# Reshaping a nanobody interface against quinol monooxygenase

The surface of quinol monooxygenase covered by this nanobody had two parts. A helical face offered glutamates and a glutamine beside a hydrophobic isoleucine and methionine, while neighbouring strands mixed branched hydrophobic side chains with arginines. Every structure and binding outcome described here came from computation, not from experiment.

Target sequence: MENVVITAVLSSKPGMEESLYKVLQKVVEPSRNEEGCMTYQLHQSLDDVGTFIFYEIWKNEEAVQSHIMSEHYKAYREQAESLIETRHVYRMKMV

Starting nanobody sequence: QVQLVESGGGLVQPGRSLRLSCAASGYTISTELMAWYRQAPGKQRELVASISGDGTTIYADSVKGRFTISRDNGKNTVYLQMNSLKPEDTAVYYCNVVYRNYWGQGTQVTVSS

Folding the sequences together gives this model.
Amino acid sequence: MENVVITAVLSSKPGMEESLYKVLQKVVEPSRNEEGCMTYQLHQSLDDVGTFIFYEIWKNEEAVQSHIMSEHYKAYREQAESLIETRHVYRMKMV
Amino acid sequence: QVQLVESGGGLVQPGRSLRLSCAASGYTISTELMAWYRQAPGKQRELVASISGDGTTIYADSVKGRFTISRDNGKNTVYLQMNSLKPEDTAVYYCNVVYRNYWGQGTQVTVSS
């Protein structure tokens, strides 16, 4: 089984940058504590404070399924919904 | 153009069954992590079931033993078999390609006597 590498790119609605940041911060530590989580990092753009990236590595797809079923993931998606302009998710490989 | 089209919803009495379909066009879903979500009136959207590219399934506790997610790659379609339906299952059901964040328009399921 190959590790699953995910990059999620999020842009806030205008004026929601700080609110989105606070919501995104809350999901980091619980996600890192999941059994199948190898990496879970939140990055903020230095040039656009409303642009954020999650960089994630999971052991396998079952770990991703468990993550999206978790209460902390549900809370993050719920709280972020009204704050986000765009959200794009990419499955990645190292080249 | 990518489209996900859900169908199979309707009004049914408690204890009955429905089978939802999610047909994908413009995108091959055979190896994708696919999910069904639902959103009840006044509630937030919640994950119901997922099926990985290799066929591993995970279910929300509220539907375990009653719902079954499956895939027919020959038809580029994902299904949700919903048995022993309860009023609490009333919601709009959405199909989702997890890694691409593609969503369908949803299909209404109403469980009422």

Residues were numbered sequentially along each chain, without an antibody numbering scheme.

In the starting model, the binder's CDR2 lay against the helical face. Its Ser50 and Thr56 hydrogen-bonded to target Gln65, its Gly53 made a backbone hydrogen bond to target Glu61, and its Ile58 rested on target Gln65 and Met69. From CDR1, Leu33 met target Val64 and Gln65, while framework Leu47 covered target Ile68 and Met69. In CDR3, Val98 touched target Ile68 and Tyr99 reached the strands.

Each variant was compared with the baseline, meaning the best design up to that point.

## Variant 1: S52N and I58A

With S52N and I58A, both in CDR2, predicted affinity was far lower. Binder Ser52 had sat against target Glu61, and Ile58 against target Gln65 and Met69. Alanine removes most of isoleucine's hydrophobic surface, and asparagine needs more room than serine. Either could have mattered, but the variant could not be placed reliably on the target. The starting design remained the baseline.

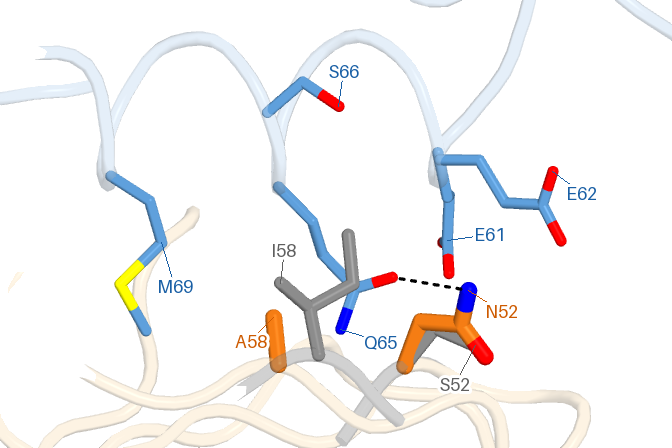
I58A and S52N, with old side chains in gray, new ones in orange, and target Glu61, Glu62, Gln65, Ser66 and Met69 in blue. The close-ups each come from a single predicted structure, whose polar contacts are dashed; the discussion ignores those that don't recur across predictions.

## Variant 2: I58Y and R100G

Pairing I58Y with R100G reduced predicted binding, and neither was kept. Tyrosine put a bulky ring where isoleucine had met target Gln65 and Met69. In CDR3, glycine added backbone flexibility in place of an arginine that had only grazed target Val89. No dependable binding geometry emerged to show which change was responsible.

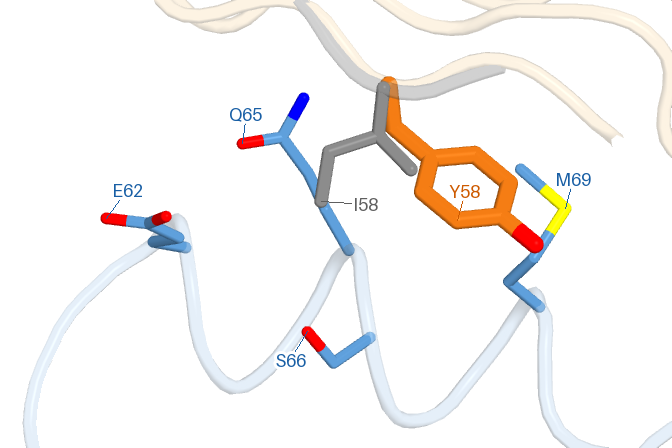
I58Y beside target Glu62, Gln65, Ser66 and Met69, with the variant laid onto the earlier design's pose.

## Variant 3: R100P

R100P alone gave a much lower predicted affinity and was dropped. The faint contact between binder Arg100 and target Val89 hardly accounted for so large a loss, and the new complex was too uncertain to interpret. Proline restricts the backbone and lacks an amide hydrogen, so it may have distorted CDR3 next to Tyr99.

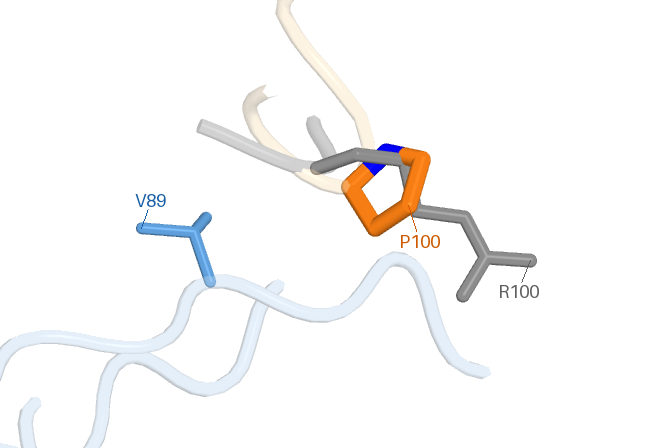
R100P and target Val89.

## Variant 4: I58M and Y99D

Predicted binding improved with I58M and Y99D. Binder Met58 kept the isoleucine's contacts with target Gln65 and Met69 and extended them to Glu62 and Ser66, suggesting that a flexible, unbranched chain followed the helix well.

Binder Tyr99 had lain against target Val4, Ile6, Glu61 and Arg91, with a hydrogen bond to Glu61. Aspartate instead touched target Val89 and formed a salt bridge with Arg91. Elsewhere, binder Leu33 lost target Val64, binder Val98 lost target Ile68, and the backbone hydrogen bond from binder Gly53 to target Glu61 disappeared. Both replacements entered the baseline, although a net gain did not establish that each had helped.

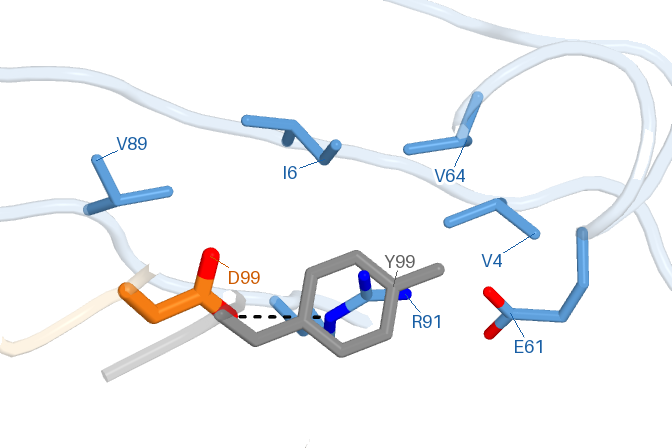
Y99D among target Val4, Ile6, Glu61, Val64, Val89 and Arg91.

## Variant 5: T56L and T57S

The adjacent CDR2 replacements T56L and T57S lowered predicted affinity, so both threonines stayed. Binder position 56 retained its backbone hydrogen bond to target Gln65, but its packing shifted from Glu61 and Glu62 to Glu62 and Gln65. Position 57 only brushed Gln65 in either form. Leucine may have suited the acidic surroundings less well than the smaller, polar threonine, though its effect was not isolated.

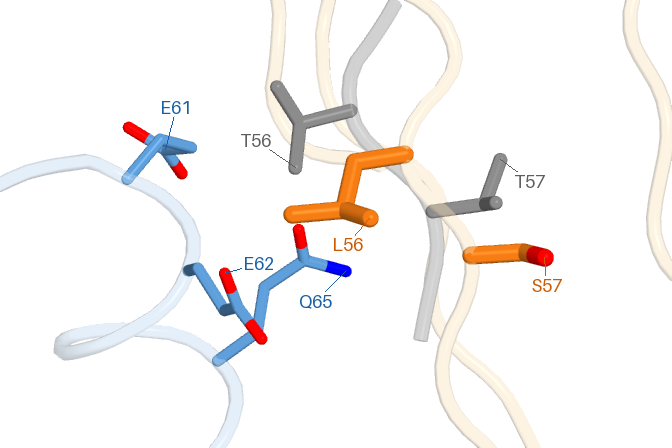
T56L and T57S near target Glu61, Glu62 and Gln65.

## Variant 6: I51S

I51S left predicted binding essentially unchanged. This CDR2 position made only marginal contact with target Gln65, whether isoleucine or serine. Binder Ser50 gained packing against that glutamine and binder Met58 gained a backbone hydrogen bond to it, but the additions brought no clear advantage. The baseline kept Ile51.

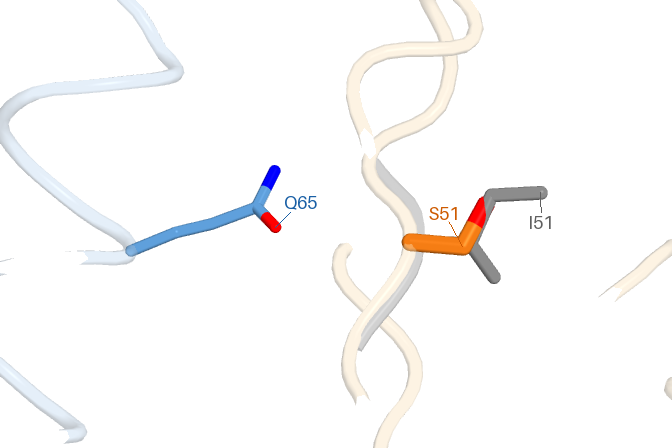
I51S and target Gln65.

## Variant 7: S52T and M58Y

S52T with M58Y sharply reduced predicted binding, and the pair was set aside. Threonine added a branch beside target Glu61, while tyrosine replaced the methionine lying along target Glu62, Gln65, Ser66 and Met69. The model settled on no trustworthy arrangement. A poor fit for a ring at position 58 would agree with variant 2, but both tyrosine variants carried a second replacement.

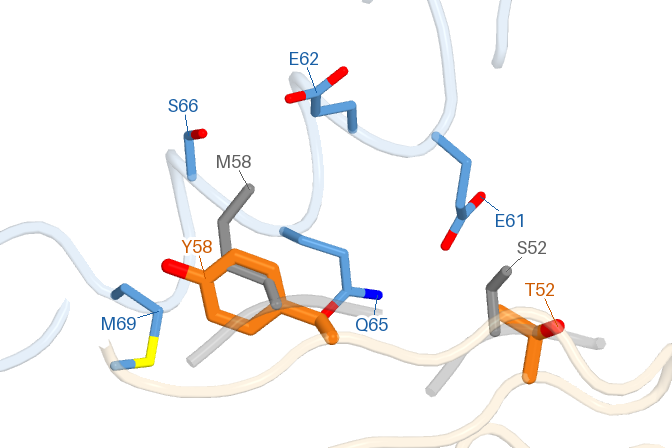
M58Y and S52T with target Glu61, Glu62, Gln65, Ser66 and Met69.

## Variant 8: M58H

Predicted affinity was far lower with M58H alone. The histidine's contacts could not be assigned with confidence, but this time the loss belonged to position 58. A rigid, polar ring probably could not reproduce methionine's fit along the target helix from Glu62 to Met69. Met58 was retained.

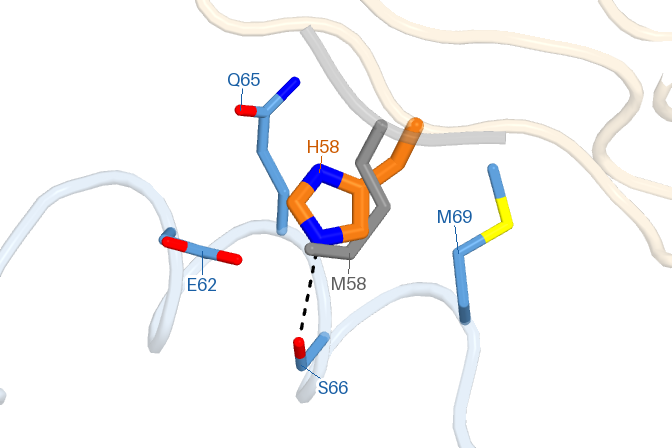
M58H beside target Glu62, Gln65, Ser66 and Met69.

## Variant 9: D99Q

D99Q greatly reduced predicted binding and was not adopted. Binder Asp99 had touched target Val89 and paired with Arg91, and neutral glutamine could not form that salt bridge. It also lacked the broad ring with which the original tyrosine had covered the strands. Having neither feature may have been the problem, although there was no reliable complex to confirm this.

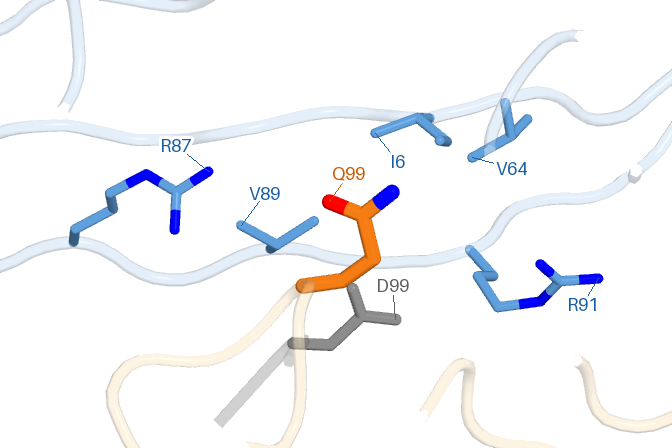
D99Q among target Ile6, Val64, Arg87, Val89 and Arg91.

## Variant 10: S52A and N101I

Together, S52A and N101I gave a lower predicted affinity. Binder Ala52 still rested on target Glu61. In CDR3, Asn101 had skimmed target Arg77, whereas isoleucine leaned on target Arg87. Binder Val98 regained target Ile68, and binder Asp99 exchanged its salt bridge to target Arg91 for one to Arg77 and a hydrogen bond to Tyr73. These mixed changes did not clearly explain the decline, and the baseline stood.

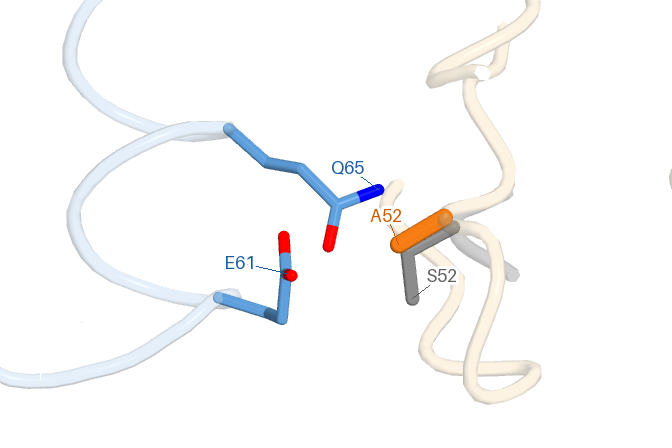
S52A near target Glu61 and Gln65.

## Variant 11: D54A

After D54A, predicted affinity was much lower. Binder Asp54, in CDR2, had sat against target Glu61, so removing a negative charge might have been expected to relieve repulsion. Alanine, however, made no lasting contact with the target. Binder Leu33 gained packing on target Ile68, and binder Val98 a backbone hydrogen bond to target Arg87.

The contacts left the size of the loss unexplained. Aspartate may have supported the shape of the loop, as it often does in turns, and it stayed in the baseline.

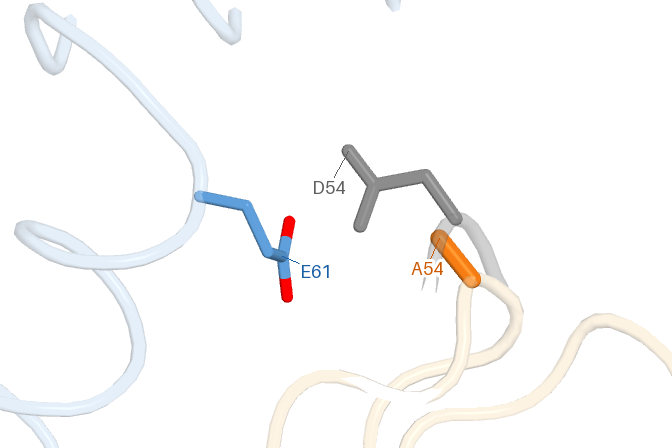
D54A and target Glu61.

## Variant 12: M58N and Y59H

M58N combined with Y59H reduced predicted binding. Binder Asn58 touched target Gln65 and Met69, made a backbone hydrogen bond to Gln65 and hydrogen-bonded to Ser66, but lacked methionine's contact with Glu62. Position 59 stayed at the fringe of target Met69. Binder Leu33 also picked up target Ile68, and binder Asn101 hydrogen-bonded to target Arg77.

Polar groups must shed water to pair up, so the new bonds may not have repaid the loss of methionine's packing. Neither replacement was carried forward.

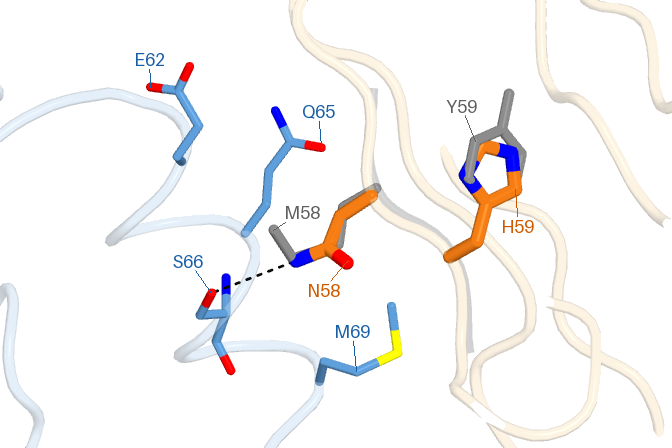
M58N and Y59H with target Glu62, Gln65, Ser66 and Met69.

## Variant 13: S50T and V98W

S50T and V98W produced a higher predicted affinity. Binder Thr50 preserved serine's hydrogen bond to target Gln65 and added packing against it. In CDR3, Val98 had only just reached target Ile68 and Arg87, whereas the much larger tryptophan lay against Ile68, Val89 and Arg91, spanning helix and strand.

Binder Ser52 and Met58 also gained hydrogen bonds to target Gln65, the latter through the backbone. Binder Asp99 lost its salt bridge to target Arg91 and gained one to Arg77. Fuller packing plausibly contributed, but the credit could not be divided. Both replacements joined the baseline.

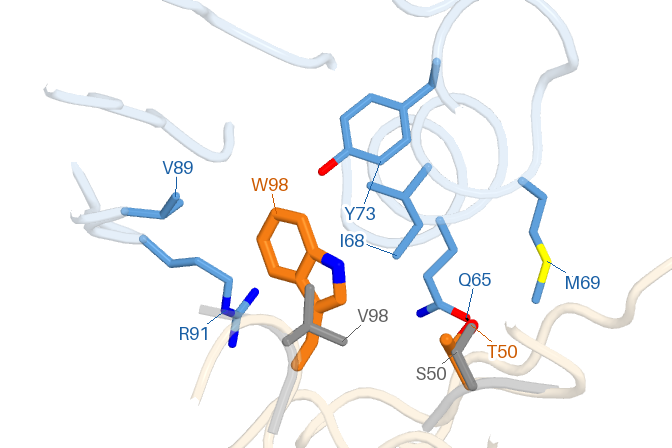
V98W and S50T among target Gln65, Ile68, Met69, Tyr73, Val89 and Arg91.

## Variant 14: L33N

The CDR1 replacement L33N strongly reduced predicted binding. In the baseline, binder Leu33 had contacted both target Gln65 on the helix and Arg91 on a strand. Asparagine is similar in size but polar, which suggested that hydrophobic character mattered here. No convincing placement was found for the variant, and leucine was kept.

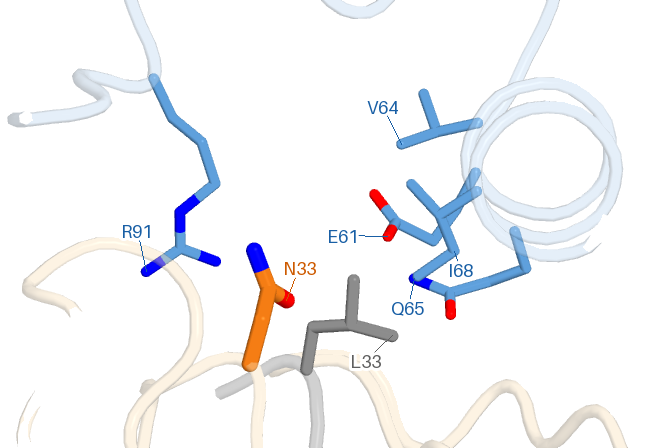
L33N near target Glu61, Val64, Gln65, Ile68 and Arg91.

## Variant 15: D99Y

D99Y, a return to the starting residue, improved predicted binding and was carried forward. Binder Asp99 had formed salt bridges with target Arg77 and Arg87 and touched Val89. Tyrosine instead lay against target Ile6 and Arg91 and hydrogen-bonded to Glu61.

Binder Glu32 gained a salt bridge to target Arg91, while binder Gly53 recovered its backbone hydrogen bond to target Glu61 and binder Met58 its contact with target Glu62. In exchange, the binder lost Thr50's packing and Ser52's hydrogen bond at target Gln65, along with Asp54's packing on target Glu61.

Tyrosine's ring and hydroxyl appeared to suit this mixed surface. The gain in variant 4 might therefore have come from Met58, or the preference at position 99 might have changed once Thr50 and Trp98 were present.

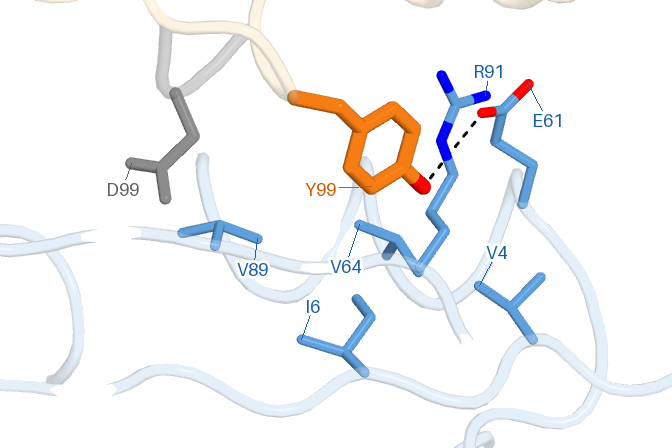
D99Y with target Val4, Ile6, Glu61, Val64, Val89 and Arg91, the earlier binder laid onto the variant's pose.

## Variant 16: Y59A

Predicted affinity was about the same with Y59A. Tyrosine and alanine alike scarcely reached target Met69, consistent with a peripheral role for this CDR2 side chain. Framework Gln44 gained a hydrogen bond to the backbone of target Glu78, and binder Thr50 gained contact with target Met69, without evident benefit. The baseline kept Tyr59.

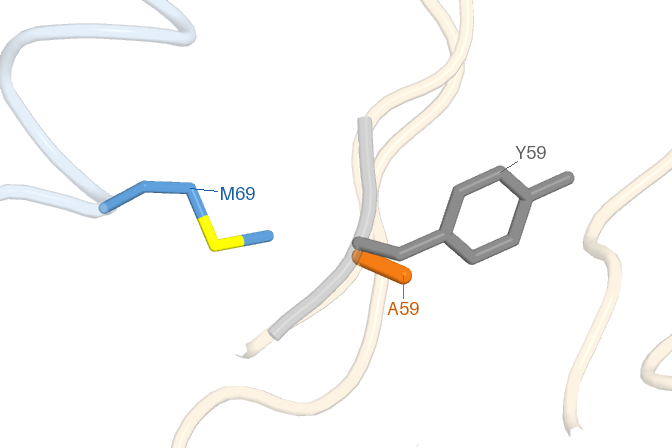
Y59A and target Met69.

## Variant 17: G53N and Y59S

G53N with Y59S lowered predicted affinity, and neither was retained. Binder Asn53 kept the backbone hydrogen bond to target Glu61 and added packing there, while position 59 still only grazed target Met69. These contacts offered no reason for the decline. Because alanine had been tolerated at position 59, the likelier cause was the loss of glycine's backbone freedom, though this was not tested alone.

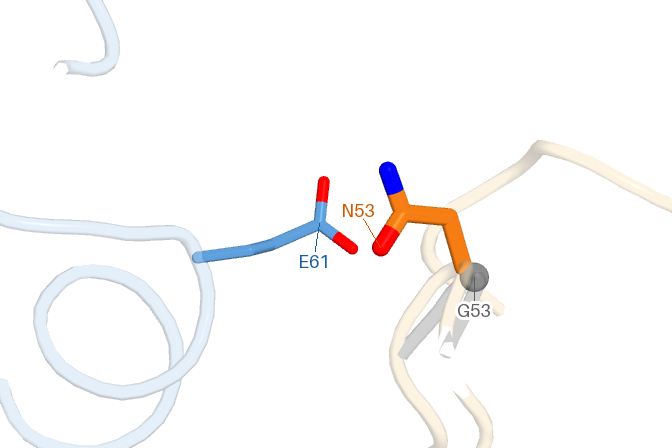
G53N and target Glu61.

## The resulting design

The best design was variant 15, with a far higher predicted affinity than the start and a confidently modelled interface. Since position 99 had returned to tyrosine, its net replacements were S50T, I58M and V98W.

Final nanobody sequence: QVQLVESGGGLVQPGRSLRLSCAASGYTISTELMAWYRQAPGKQRELVATISGDGTTMYADSVKGRFTISRDNGKNTVYLQMNSLKPEDTAVYYCNVWYRNYWGQGTQVTVSS

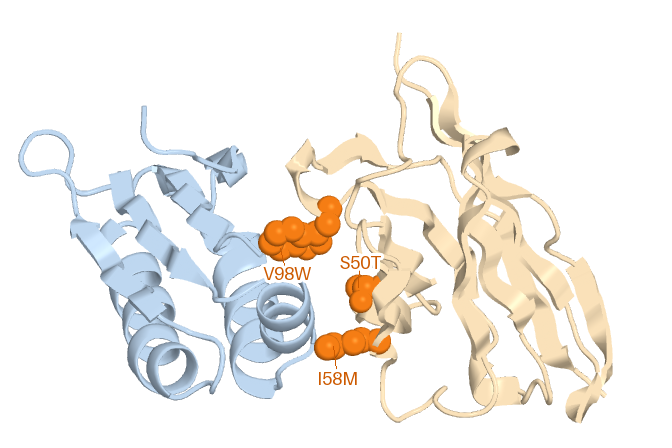
The whole final complex, with the target in pale blue, the binder in pale orange and side chains that differ from the start as orange spheres.

## What the predictions favored for this target

On the helical face, the predictions favored hydrogen bonds surrounded by hydrophobic packing. Target Gln65 was central, bonded by binder Thr50 and Thr56 and flanked by hydrophobic Leu33 and flexible Met58. Binder Leu47 and the large aromatic Trp98 covered target Ile68. Toward the strands, the favored arrangement had binder Tyr99 resting on target Ile6 and Arg91 while bonding to Glu61, and acidic binder Glu32 pairing with Arg91.

The clearest replacements to avoid were asparagine at binder position 33, alanine at 54, histidine at 58, glutamine at 99 and proline at 100. Paired variants argued more tentatively against tyrosine or shorter side chains at 58, and for keeping the small Ser52, Gly53 and Thr56 near the target's glutamates. Added hydrogen bonds did not reliably improve predicted binding, which favored close packing across helix and strand with the CDR2 residues from Ser52 to Thr56 left intact.